# Fitting a helical minibinder to an Agrobacterium DNA protection protein

The site on the DNA protection during starvation protein of Agrobacterium fabrum posed a problem of mixed chemistry. Its helices presented tryptophan, phenylalanine and leucine side chains among polar and charged neighbours, so a binder had to cover greasy surface without stranding groups that need water or a hydrogen bond. Every structure here was predicted, and every outcome came from scoring the modelled interface, not from measurement.

Target sequence: MKTHKTKNDLPSNAKSTVIGILNESLASVIDLALVTKQAHWNLKGPQFIAVHELLDTFRTQLDNHGDTIAERVVQLGGTALGSLQAVSSTTKLKAYPTDIYKIHDHLDALIERYGEVANMIRKAIDDSDEAGDPTTADIFTAASRDLDKSLWFLEAHVQEKS

Starting 67-residue minibinder: SKEEEARAVLAEAKGYMQQIAENGMEEELQEKVREKMRQLYDLGVDEILSEASSAMASLMKALDAKQ

Modelled complex:
Amino acid sequence: MKTHKTKNDLPSNAKSTVIGILNESLASVIDLALVTKQAHWNLKGPQFIAVHELLDTFRTQLDNHGDTIAERVVQLGGTALGSLQAVSSTTKLKAYPTDIYKIHDHLDALIERYGEVANMIRKAIDDSDEAGDPTTADIFTAASRDLDKSLWFLEAHVQEKS
Amino acid sequence: SKEEEARAVLAEAKGYMQQIAENGMEEELQEKVREKMRQLYDLGVDEILSEASSAMASLMKALDAKQ
């Protein structure tokens, strides 16, 4: 990976490692943001208007965290990779179902994907700190707190939770 | 009646949600809200469930605004 010149004095190997982690996380965050709107558009019934509002709040948070992650890549001298093609080839999320419309099915699909991204971002905290970039670890910590909160809100709506 | 019971449970859930809004996402408060939401789903009163979901959405907006 080629990096651009910057006065940021983190070692080159630390920058390279963390840029990889940031771009991998960026792809999954962007995918989750798209997933969130996909569910939002396809939930049916006036009794679910409040869930639509909840999902819009989650989307705003994901956009903000994605922006912070992408900006960190650039600050480290990397290139943020958030185009459709880059996201499609990098994301760890399974394709969102296109043949569901019950709120319970959408909640289950969201919970699976929010859980996967929440767990990935939590691991990225440790990996970034180990690489020697505690500022990036802090960025992931902030995202992790919001993702854990979003996951809690989703799971609190599941009727058949064991 | 189920409706009367659901309204009482909703009031309790809203009380805990207000405490989260004031004190933050304490794990004990999160668990209390989760338990009350489960009770509301078990009772199955659609209008009350809609009100509970609206309260959850409002709580999330309140927490987001504090960032």

In the starting model, binder Met25, Gln30, Val33 and Met56 gathered around target Trp152. From the binder's third helix, Met56, Leu59, Met60 and Leu63 covered target Phe153. Each round edited the incumbent, the best design up to that point, and was compared with it.

## Round 1: M37V

M37V, in the binder's second helix, ranked worse and was dropped. Met37 had only grazed target Ala156, yet the valine variant could not be placed reliably. Valine's shorter reach or weaker preference for helices may have mattered.

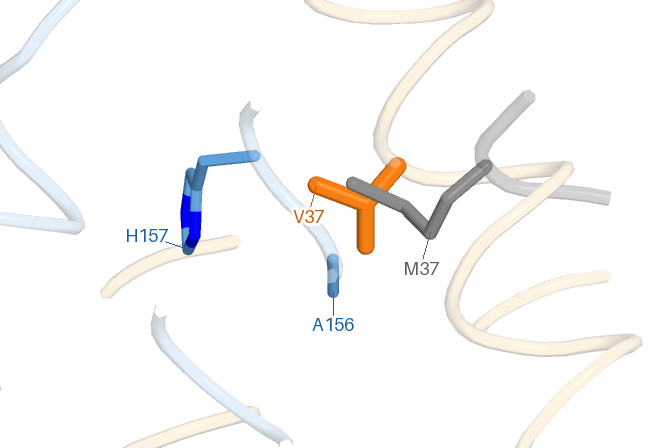
M37V near target Ala156 and His157, with the old side chain gray, the new one orange and target residues blue. Throughout, dashed lines are the polar contacts of just the one model drawn; some don't hold up in repeat predictions, and the text doesn't count them.

## Round 2: Q30R+R34K

Q30R+R34K gave a poorer predicted binder. On the binder's second helix, Gln30 had rested against target Trp152, which Arg34 just reached. The variant had no dependable pose, so its contacts offered no explanation, and neither edit could be blamed alone.

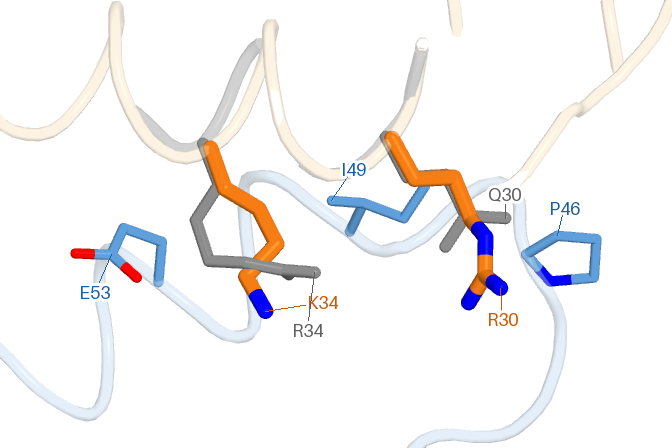
Q30R+R34K with target Pro46, Ile49 and Glu53, the old binder overlaid on the new pose.

## Round 3: M56Q+Q67N

Predicted affinity was lower with M56Q+Q67N. Binder Met56 had lain against target Trp152, Phe153 and His157, while the binder's terminal Gln67 hydrogen-bonded to target Asp146. A polar amide among those rings, or a shorter terminal side chain, could have been costly, but the new pose was too uncertain to tell.

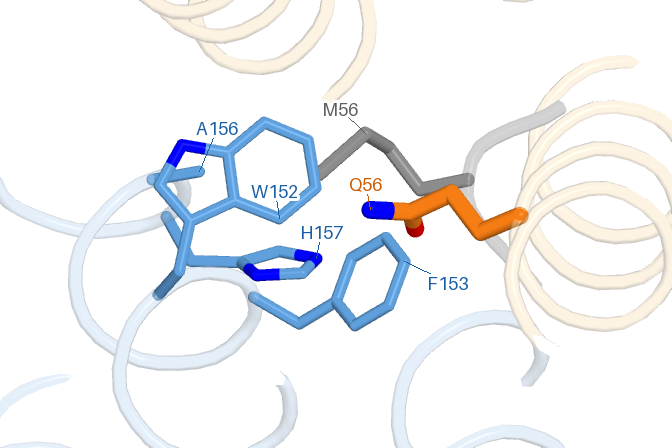
M56Q beside target Trp152, Phe153, Ala156 and His157.

## Round 4: Q30M+R34M

Q30M+R34M was predicted to be damaging, and the starting design remained the incumbent. Methionines might have been expected to suit the ring of target Trp152, but no convincing arrangement emerged. The earlier contacts of binder Gln30 and Arg34 with that ring did not explain the loss.

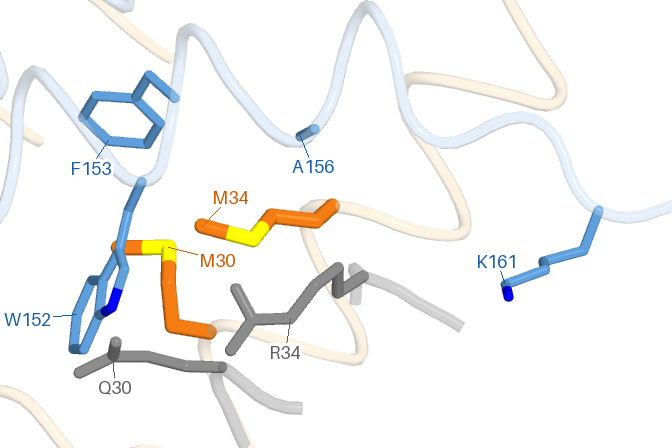
Q30M+R34M with target Trp152, Phe153, Ala156 and Lys161.

## Round 5: M60Y

M60Y ranked slightly better and was carried forward. On the binder's third helix, Met60 had contacted target Leu54, Thr57, Phe58, Lys149 and Phe153. Tyrosine kept that packing and added hydrogen bonds to target Gln61 and Ser150. A nonpolar body with a polar tip seemed to suit this partly greasy, partly polar pocket.

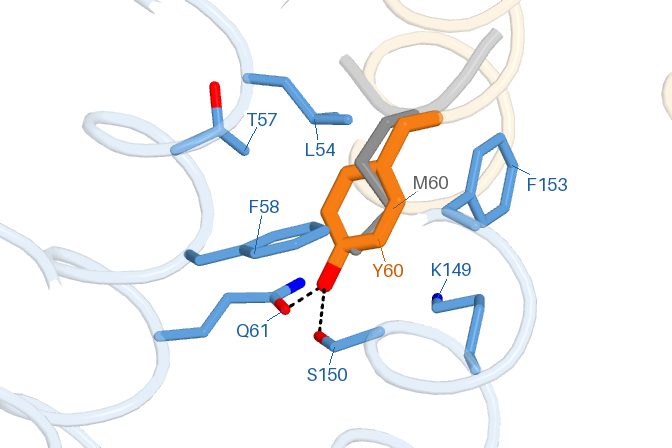
M60Y among target Leu54, Phe58, Gln61, Ser150 and Phe153.

## Round 6: S50A+Y60H

S50A+Y60H left the ranking about level and was not kept. Binder His60 still met target Leu54, Thr57, Phe58 and Phe153 but lacked tyrosine's hydrogen bonds, and binder Lys61 lost its salt bridge to target Glu53. Binder Ala50 settled against target loop residue Gln47, which serine had only brushed. Gains and losses may have cancelled.

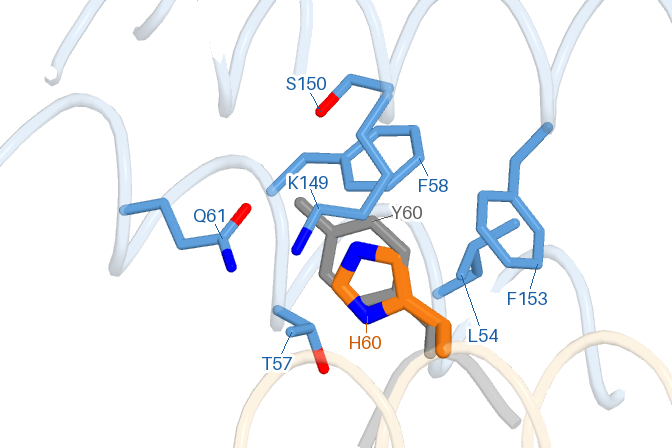
Y60H with target Leu54, Thr57, Phe58 and Phe153.

## Round 7: Q30M+Y41L

The Q30M+Y41L variant ranked worse. In the incumbent's second helix, Gln30 had touched target Trp152 and Tyr41 had leaned on target Gln159. Both edits removed polar groups, but without a trustworthy pose the cause remained open.

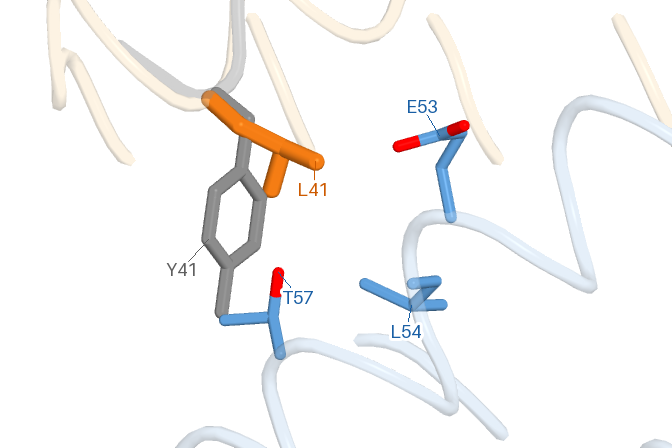
Y41L with target Glu53, Leu54 and Thr57, the old binder superimposed on the new pose.

## Round 8: R34Y

R34Y was predicted to be tolerated, without displacing the incumbent. Binder Arg34 had formed a salt bridge with target Glu155. Tyrosine instead hydrogen-bonded to target Trp152 and lay against Trp152, Ala156 and Gln159, apparently an even trade for the charge pair.

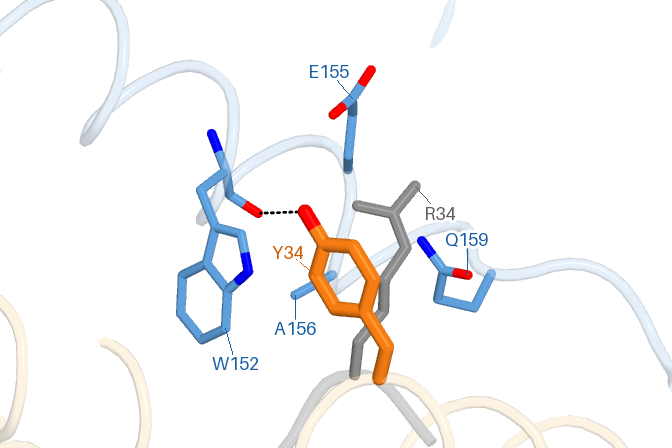
R34Y beside target Trp152, Glu155, Ala156 and Gln159.

## Round 9: V33L+L59W

V33L+L59W produced a far poorer predicted binder. Binder Val33 had sat against target Trp152, and binder Leu59 against target Phe153. Both replacements added bulk, and no reliable complex resulted. Crowding at these rings was a plausible cause, although the edits were not separated.

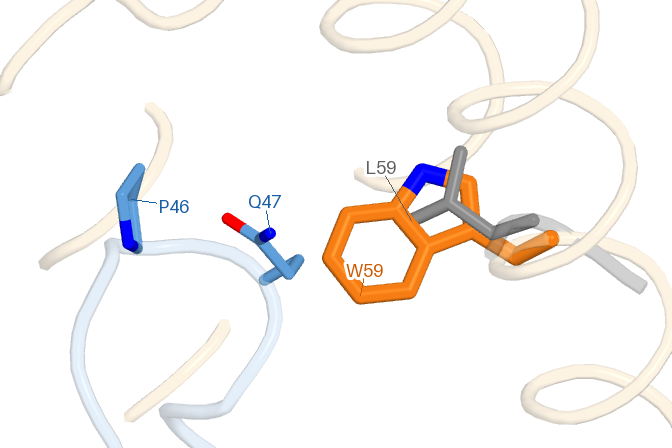
L59W with target Pro46 and Gln47, the old binder overlaid on the new pose.

## Round 10: S50Q+Y60L

Predicted affinity hardly moved with S50Q+Y60L, so the incumbent stayed. Binder Leu60 retained packing with target Leu54, Thr57, Phe58 and Phe153, but its side chain could not hydrogen-bond. Binder Gln50 met target Gln47 and bonded to the backbone of target Pro46, perhaps compensating.

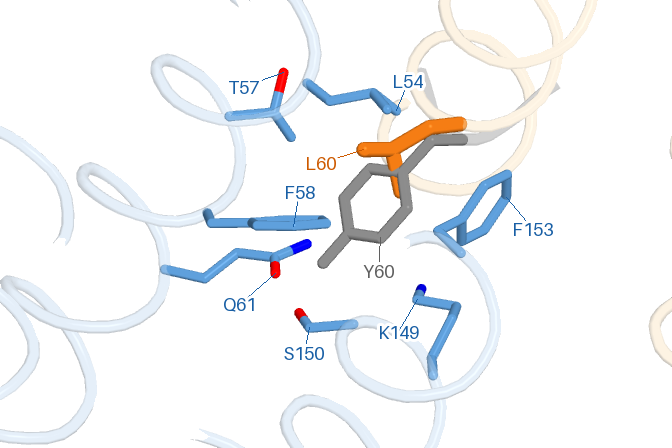
Y60L among target Leu54, Thr57, Phe58 and Phe153.

## Round 11: M56L

M56L ranked about the same and was set aside. Binder Leu56 preserved methionine's contacts with target Phe153 and His157 while exchanging Trp152 for Ala156. Alongside round 3, this suggested that hydrophobic character mattered more here than exact shape, though that round had included a second edit.

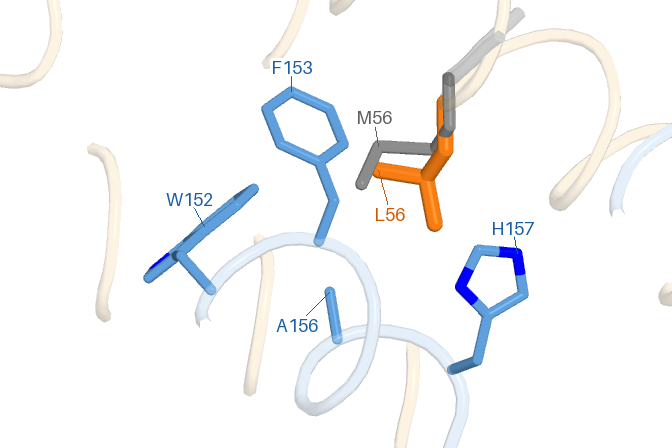
M56L with target Trp152, Phe153, Ala156 and His157.

## Round 12: Y41Q

Y41Q was predicted to be neutral and was not adopted. Binder Gln41 gave up tyrosine's packing with target Gln159 for hydrogen bonds to target His104 and the His157 backbone. Elsewhere, bonds to target Ser150 and Asp146 disappeared. An aromatic ring appeared dispensable at this position.

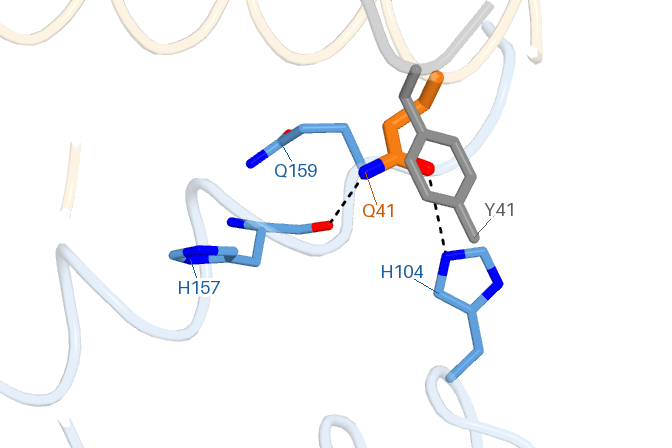
Y41Q near target His104, His157 and Gln159.

## Round 13: Q30M+Y60H

With Q30M+Y60H, predicted affinity was essentially unchanged, and the incumbent stood. Binder Met30 touched target Trp152 as glutamine had, while binder His60 again kept most of the pocket packing without the hydrogen bonds. Q30M was therefore tolerable in this combination, cautioning against blaming it alone for rounds 4 and 7.

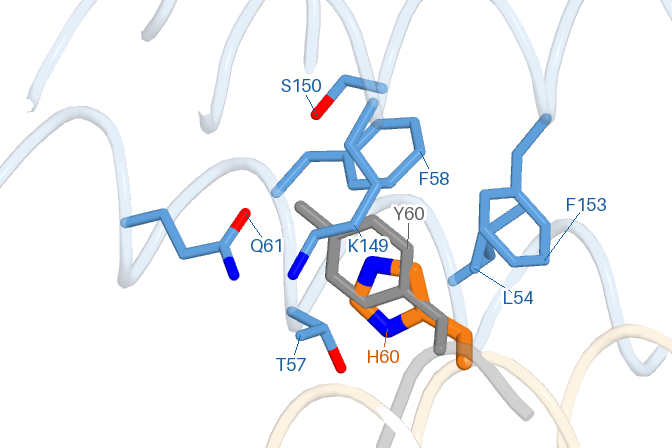
Y60H beside target Leu54, Phe58, Gln61 and Phe153.

## Round 14: L63S

L63S lowered predicted affinity and was discarded. Leu63, late in the binder's third helix, had helped cover target Phe153, and the serine variant had no credible placement. This single edit suggested that a small polar side chain could not replace the hydrophobic cover on that ring.

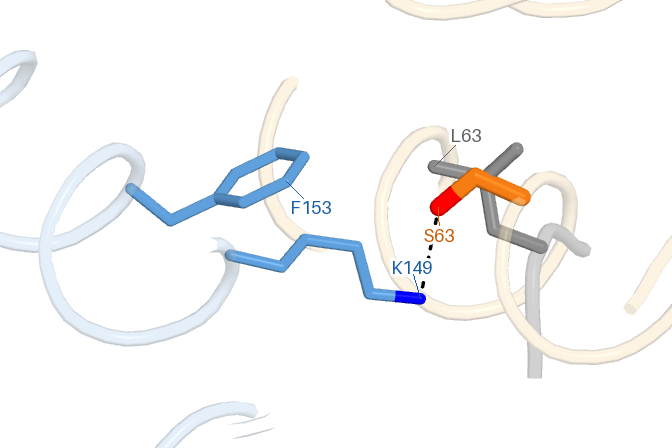
L63S near target Lys149 and Phe153.

## Round 15: I20M+A57L

I20M+A57L ranked far better and became the incumbent. In the binder's first helix, Met20 lay against target Trp152, which isoleucine had scarcely reached. In its third, Leu57 engaged target Ala50, Glu53 and Leu54, where alanine had made only glancing contact. Both edits probably filled underused space, though their shares of the gain were unknown. The improvement came despite binder Tyr60 losing its bond to target Ser150.

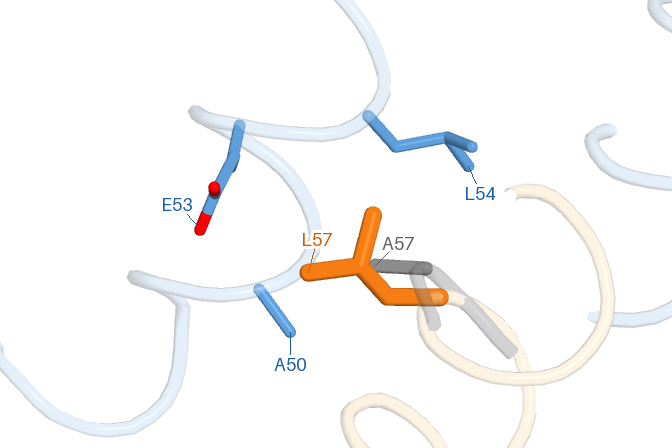
A57L with target Ala50, Glu53 and Leu54.

## Round 16: L57Y+Y60D

L57Y+Y60D was predicted to be severely damaging. Binder Tyr57 lost leucine's contact with target Ala50. Binder Asp60 formed a salt bridge with target Lys149 but no longer reached Thr57, Phe58 or Gln61, and binder Lys61 lost its pairing with target Glu53. Placing a short carboxylate beside greasy residues may have cost more than the new bridge returned, although the bulkier Tyr57 could also have contributed.

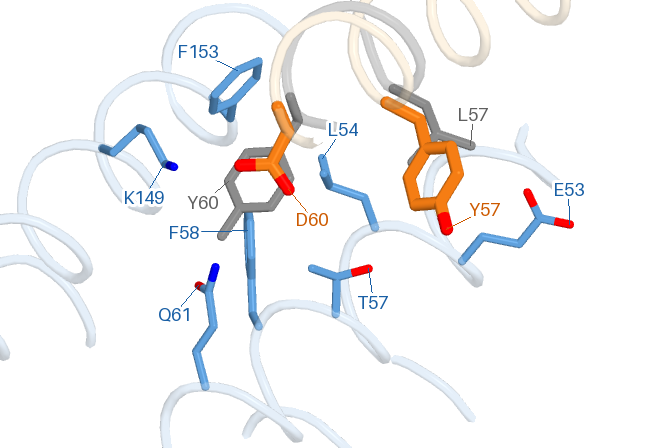
L57Y+Y60D among target Glu53, Leu54, Phe58, Lys149 and Phe153.

## Round 17: R34M

R34M made no appreciable difference to the ranking and was not retained. Binder Met34 kept arginine's contact with target Trp152 and extended to Glu155 and Ala156, while binder Gln30 lost its hydrogen bond to target Trp152. As in round 8, broader packing here brought no predicted benefit.

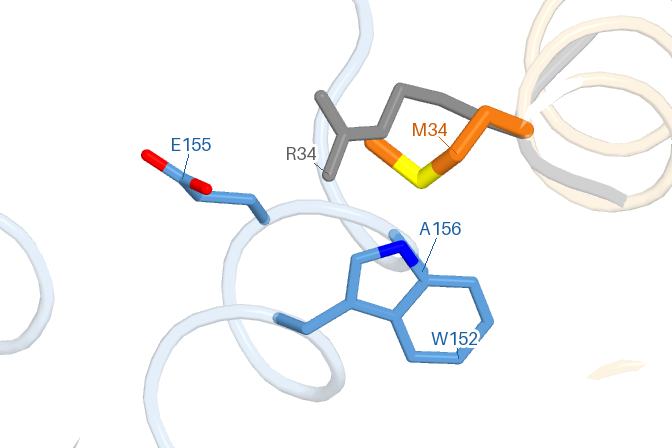
R34M beside target Trp152, Glu155 and Ala156.

## Round 18: Y60K

Y60K gave a better predicted binder and was kept. Binder Lys60 lay along target Leu54, Phe58 and Phe153, preserved the hydrogen bond to target Gln61 and added one to Thr57. Tyrosine's contact with target Lys149 was gone. Lysine's flexible hydrocarbon chain probably served the greasy part of the pocket while bringing its amine to the polar rim.

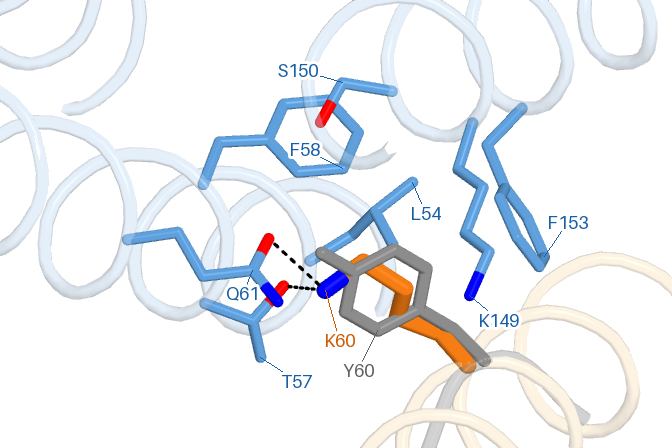
Y60K among target Leu54, Thr57, Phe58, Gln61 and Phe153.

## Round 19: Y41K

Predicted affinity was slightly higher with Y41K, which joined the incumbent. Binder Tyr41 had contacted target Gln47, His157, Val158 and Gln159, whereas lysine touched only Gln159. Binder Arg34 also lost a salt bridge to target Glu155. These contacts did not account for the small gain.

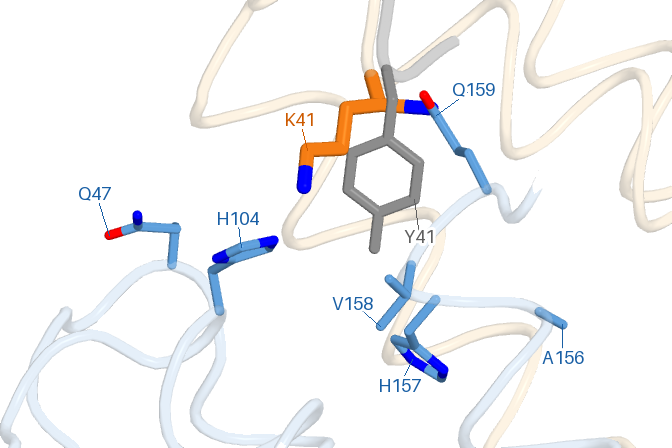
Y41K with target Gln47, His157, Val158 and Gln159.

## The final design

The best design overall carried I20M+Y41K+A57L+M60K and ranked far better than the start, with a confidently predicted interface.

Final sequence: SKEEEARAVLAEAKGYMQQMAENGMEEELQEKVREKMRQLKDLGVDEILSEASSAMLSLKKALDAKQ

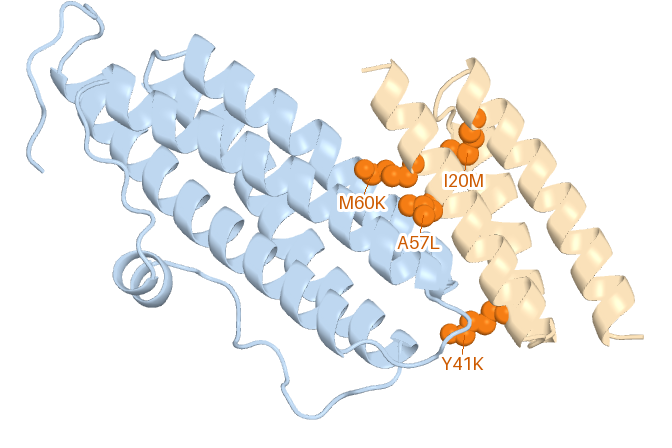
The final complex, with the target pale blue, the binder pale orange and side chains that differ from the start as orange spheres.

## What this target wants from a binder

The predictions favored close hydrophobic cover of target Trp152 and Phe153. Binder Met20, Met25 and Val33 served the tryptophan, Leu59 and Leu63 served the phenylalanine, and Met56 spanned both, with leucine an acceptable substitute there. The only large gain came from binder Met20 together with Leu57, the latter covering the patch around target Ala50 and Leu54.

At binder position 60, the models preferred a long side chain with a nonpolar stem and a hydrogen-bonding tip, with lysine ahead of tyrosine and tyrosine slightly ahead of methionine. Binder positions 34 and 41 accepted varied chemistry. Polar links from binder Ser53, Lys61, Asp64 and Gln67 to target His157, Glu53, Gln61 and Asp146, respectively, bordered the interface, though none was tested alone.

The predictions argued against valine at binder position 37 and serine at 63. On the less direct evidence of paired edits, they also discouraged extra bulk at 33 and 59, a polar residue at 56, tyrosine at 57 combined with aspartate at 60, and the tested replacements of Gln30 together with Arg34 or Tyr41.